An arginine on the target, an ASCH domain-containing protein, was met by both chains of the starting antibody Fv, which makes it a handy landmark for this site.

Target sequence: MTKTHTVSIREVDRKFFKAIKDGTKITETRAATEKYRAIKEGDILDFVCGKDHVQKKVVGVKLFRTVEEMAGELGIKQIMPFVNSLEEMKQIYYSFPNYKEKIEEFGLVVFELE

Starting Fv: VH: EVKLEESGGGLVQPGGSMKLSCAASGFDSDAMDSDWVRQSPEKGLEWVAEIEDEDDDYAIHYAESVKGRFTVSRDDSKSSVYLQMNSLRAEDTGIYYCSGDSYTYWGQGTLVTVSA VL: QVVLTQSPGIMSASPGEKVTITCSASSSIYNIYWFQQKPGTSPKLWIYSTSNLASGVPARFRGSGSGTSYSLTISRMEAEDAATYYCQQTMSSPKTFGGGTKLEIK

Binder residues carry H: or L: for the heavy or light chain, target residues have no prefix, and numbering is sequential along each chain. Nothing here was made or assayed; structures and outcomes alike were computed.

That arginine, R10, lay against H:D101 and H:S102 and hydrogen-bonded to L:Y33. An acidic CDR-H2 faced S8, R30, K35 and K102, while CDR-L1 rested on Y94, S95 and K100. Each design was compared with the parent sequence, meaning the best one so far.

## Design 1: H:Y105R

The takeaway for H:Y105R: predicted binding deteriorated sharply. The CDR-H3 tyrosine had rested against E11, and with arginine the complex could not be modelled reliably. Pairing arginine with glutamate looks attractive, but a flexible cation may be a poor substitute for a flat ring, especially near R10. The parent sequence stayed.

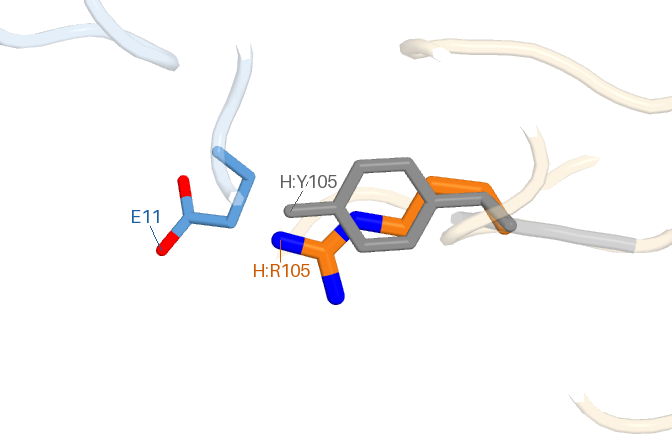
H:Y105R is overlaid on the earlier pose beside E11, with the old side chain gray, the new one orange and the target blue. The close-ups each come from a single predicted structure, whose polar contacts are dashed; the text follows the consensus of the predictions, so the two can differ.

## Design 2: H:D28E, H:S102L

With H:D28E and H:S102L engineered in, the target was predicted to find the Fv a much looser partner. H:D28 in CDR-H1 had only grazed V48, G50 and H53, whereas H:S102 in CDR-H3 sat against R10. No dependable pose emerged. Leucine may have crowded the arginine, though neither mutation was tried alone. Both were dropped.

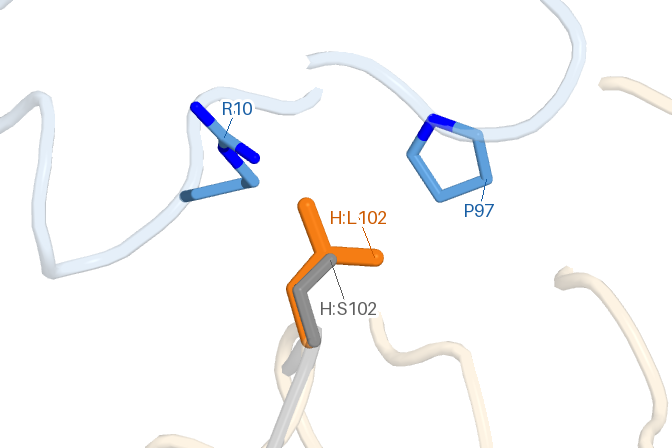
H:S102L is overlaid on the earlier pose with R10 and P97.

## Design 3: H:D53S, H:D55N

For H:D53S with H:D55N, both in CDR-H2, the computed call was better. H:N55 kept the aspartate's packing against V7 and S8 and its hydrogen bonds to S8 and Y36. It gave up salt bridges to R30 and K35, but hydrogen-bonded to K35 and added a bond from its backbone to Y36. H:S53 lost the aspartate's bond to S8, and L:Y30 lost one to Q91.

Neutral groups cost less to pull out of water than carboxylates, which might explain a gain despite these losses. The pair became part of the parent sequence.

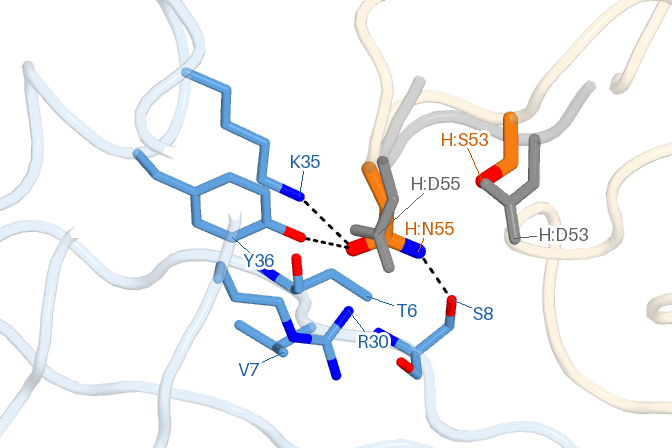
H:D55N and H:D53S are shown with S8, R30, K35 and Y36.

## Design 4: H:A31N, H:Y105R, L:N31H, L:S49E

Given H:A31N, H:Y105R, L:N31H and L:S49E, predicted binding dropped. L:N31 in CDR-L1 had hydrogen-bonded to the backbone of Q91 and Y94 and leaned on S95; the other three only brushed the target. The variant could not be placed with confidence. Histidine may not have reproduced the amide's bonds, but H:Y105R had already hurt alone. None was kept.

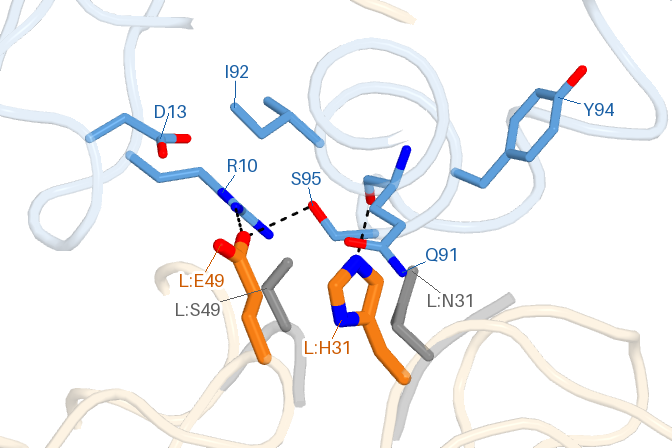
L:N31H and L:S49E are shown with R10, Q91, Y94 and S95.

## Design 5: L:T90I

The takeaway for L:T90I: modelled binding improved greatly. This CDR-L3 position kept its backbone-to-backbone hydrogen bond with N98, and isoleucine added packing against P97. Elsewhere, H:E54 settled against K35. A proline ring offers a nonpolar surface, so replacing a hydroxyl with hydrocarbon plausibly made a better match. The mutation was carried forward.

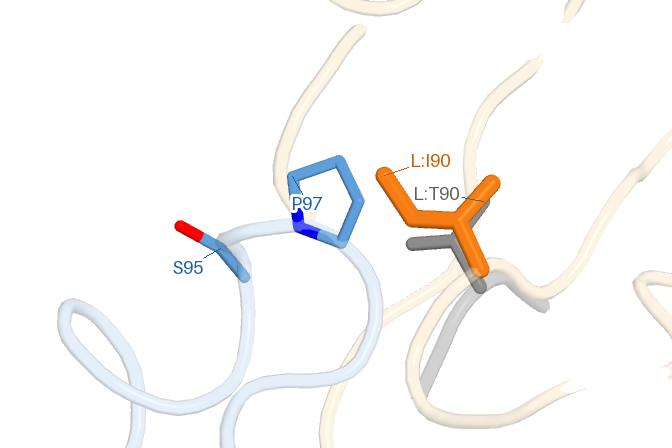
L:T90I is shown with S95 and P97.

## Design 6: H:A31L

With H:A31L built in, the target was expected to find an essentially unchanged partner. The CDR-H1 alanine had skimmed S8 and V48, and leucine made no lasting contact, so apparently little was gained or lost. The parent sequence kept alanine.

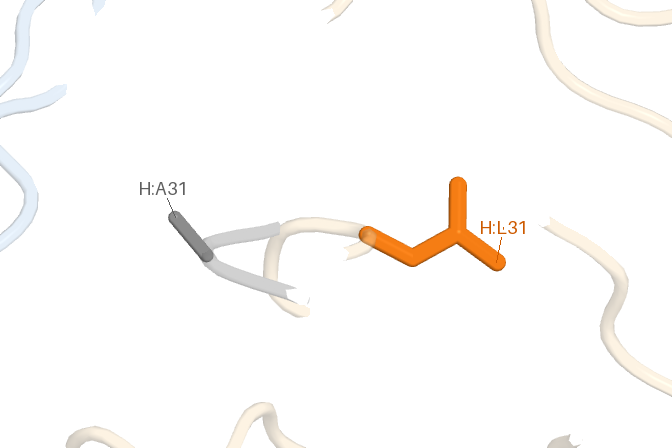
H:A31L is shown with the old binder overlaid on the new pose and no target residue near enough to draw.

## Design 7: H:D28G, H:N55Y

For H:D28G with H:N55Y, the predicted call was far worse. H:D28 had been hydrogen-bonding to the target's H53, and H:N55 to S8 and Y36. No trustworthy pose was found afterwards. Tyrosine probably could not fit where the small amide had bonded, although glycine may also have loosened CDR-H1. Both were discarded.

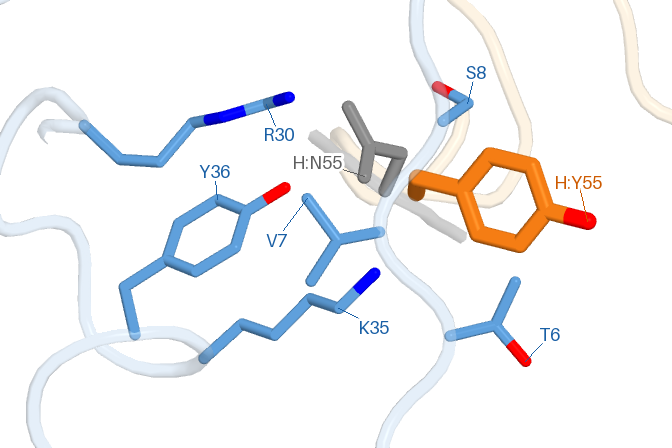
H:N55Y is shown with V7, S8, R30, K35 and Y36.

## Design 8: L:M91L

Given L:M91L, computed binding fell. Leucine at this CDR-L3 position packed against K100, and L:N31 picked up contact with Q91, but the main-chain hydrogen bond between L:M91 and N98 disappeared. The new packing seemingly did not repay that loss, and the parent sequence stood.

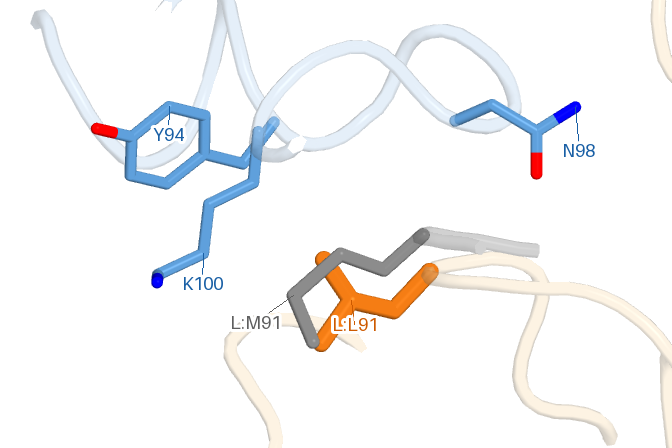
L:M91L is shown with Y94, N98 and K100.

## Design 9: H:S29V, H:E54L, L:M91L, L:K95F

The takeaway for H:S29V, H:E54L, L:M91L and L:K95F: predicted binding improved. In CDR-L3, L:F95 lay against P97 and N98, which lysine had hardly reached, and L:L91 now touched K100 while keeping the backbone bond to N98. In CDR-H2, H:L54 traded glutamate's salt bridge and packing with K35 for a backbone hydrogen bond to it, plus packing against T6. H:V29, like the serine, had no stable contact, and H:D28 lost its bond to the target's H53.

Aromatic rings pair well with proline, so phenylalanine is a plausible contributor, but the credit cannot be divided. All four entered the parent sequence.

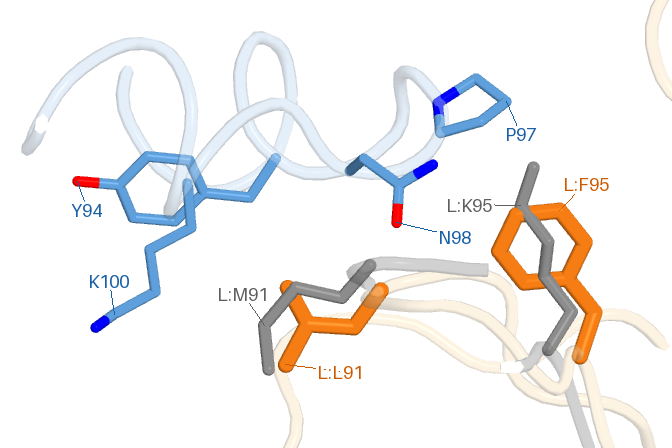
L:M91L and L:K95F are shown with Y94, P97, N98 and K100.

## Design 10: L:L91F

With L:L91F introduced, the target was predicted to find a looser partner. Phenylalanine still reached K100, but the backbone bond to N98 was gone. This echoed design 8 and suggested that main-chain placement mattered more here than side-chain size. Leucine stayed.

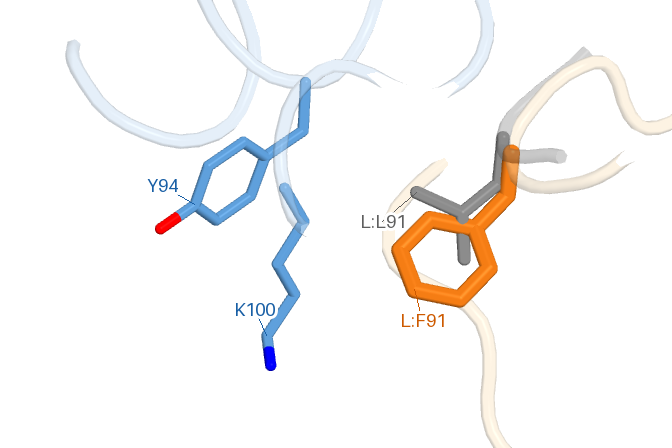
L:L91F is shown with Y94 and K100.

## Design 11: H:S53Q, H:L54P, H:D101T, L:Y48D

For H:S53Q, H:L54P, H:D101T and L:Y48D, the modelled call was far worse. H:D101 had contacted R10 and bonded to the E11 backbone, framework residue L:Y48 had held V12 by packing and a hydrogen bond, and H:L54 had engaged T6 and K35. H:S53 merely grazed S8. The variant had no reliable pose, so the cause is uncertain: removing an acid beside R10, losing the ring at V12 or kinking CDR-H2 with proline could each have hurt. All were rejected.

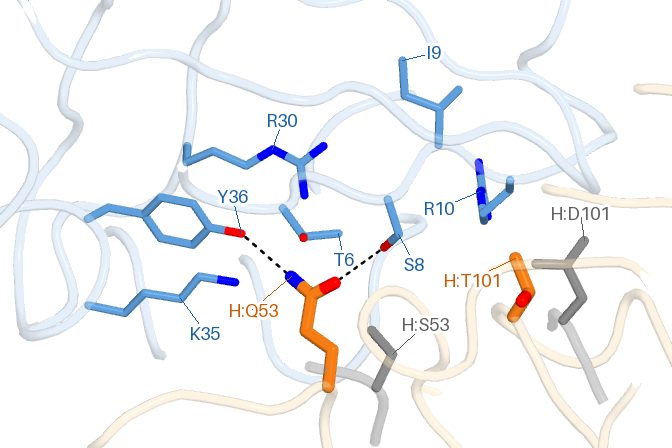
H:D101T and H:S53Q are shown with S8, R10, K35 and Y36.

## Design 12: H:D28A

Given H:D28A, expected binding stayed about level. The aspartate no longer had a persistent partner on the target, and alanine found none either, so this CDR-H1 side chain seemed dispensable by then. The parent sequence was unchanged.

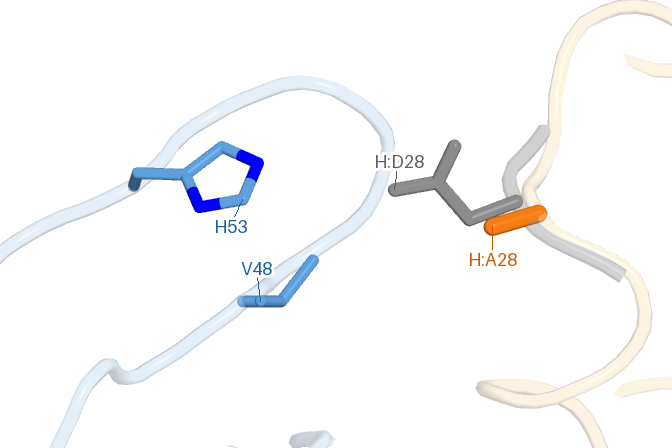
H:D28A is shown with the target's V48 and H53.

## Design 13: H:Y105P, L:Y48I, L:L91V, L:S92T

The takeaway for H:Y105P, L:Y48I, L:L91V and L:S92T: computed binding deteriorated badly. L:Y48 had gripped V12 and L:L91 had engaged N98 and K100, while H:Y105 and L:S92 made only glancing contacts. No convincing complex was obtained. Isoleucine lacks tyrosine's hydroxyl, and proline or beta-branched residues may have distorted the loops, but no single cause was isolated. None was retained.

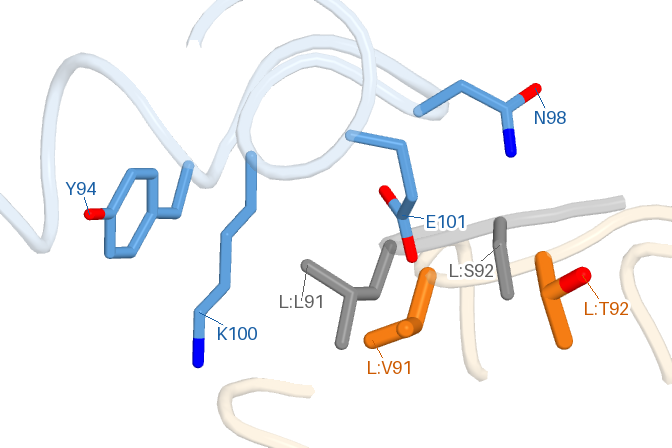
L:L91V and L:S92T are shown with Y94, N98, K100 and E101.

## Design 14: H:A31L

With H:A31L engineered into the current parent sequence, the target was predicted to find a tighter partner. H:A31 had by now acquired a backbone hydrogen bond to S8; leucine kept it and added packing against S8 and V48. Elsewhere, L:N31 gained contact with Q91 and L:Y33 lost its bond to R10.

The same mutation had been neutral in design 6. The changes from design 9 may have shifted the loop enough for a longer side chain to reach the target. This time it was kept.

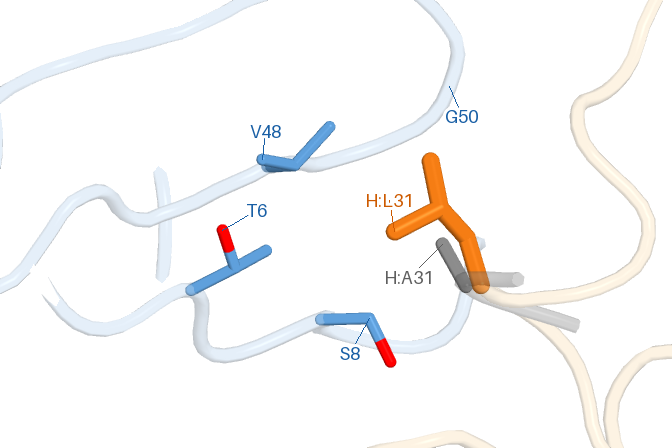
H:A31L is shown with T6, S8, V48 and G50.

## Design 15: L:A54M

For L:A54M, the predicted call was no real difference. The CDR-L2 alanine had made no consistent contact, while methionine reached V12. Ordering such a flexible side chain may have cost about what the contact earned. It was not adopted.

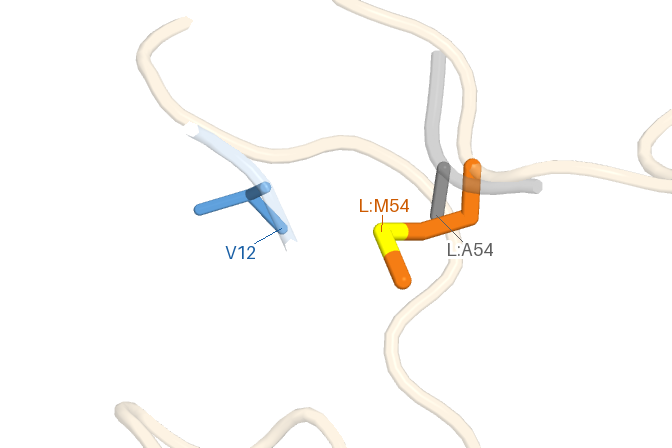
L:A54M is shown with V12.

## What the predictions favored

Design 14 was the best overall, with a confidently modelled interface and far better predicted binding than the start. It carried H:S29V, H:A31L, H:D53S, H:E54L, H:D55N, L:T90I, L:M91L and L:K95F.

Final Fv: VH: EVKLEESGGGLVQPGGSMKLSCAASGFDVDLMDSDWVRQSPEKGLEWVAEIESLNDDYAIHYAESVKGRFTVSRDDSKSSVYLQMNSLRAEDTGIYYCSGDSYTYWGQGTLVTVSA VL: QVVLTQSPGIMSASPGEKVTITCSASSSIYNIYWFQQKPGTSPKLWIYSTSNLASGVPARFRGSGSGTSYSLTISRMEAEDAATYYCQQILSSPFTFGGGTKLEIK

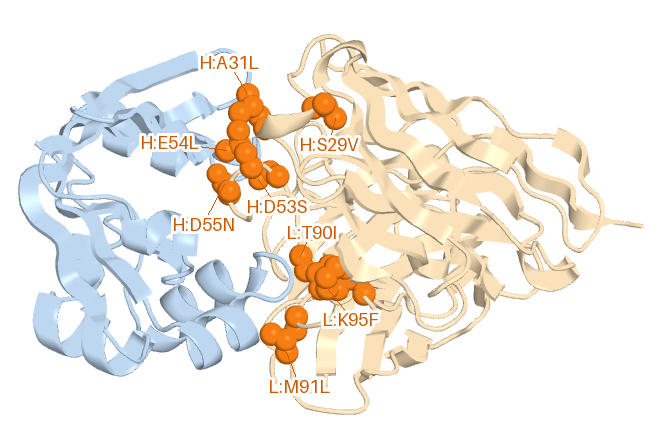
The whole final complex is shown with the target pale blue, the binder pale orange and the mutated side chains as orange spheres.

Around P97 and N98, the predictions favored a hydrophobic CDR-L3 that preserved its backbone hydrogen bonds. L:T90I gave the clearest single gain, although in the final model it was L:F95 that covered P97, while L:L91 and L:S93 bonded to N98. Along T6, S8 and V48, they favored a small neutral amide at H:N55, with leucines at H:L31 and H:L54. Acids remained at H:E52 and H:D56 opposite K102, small polar H:D101 and H:S102 held R10, and the rings of H:F27, L:Y30 and L:Y48 covered G50, Y94 and V12, respectively.

The predictions argued against arginine in place of H:Y105 and against changes at L:L91 that cost the N98 bond. More tentatively, since these mutations came in groups, they also disfavored bulk at H:N55 or H:S102 and replacement of H:D101, L:N31 or L:Y48.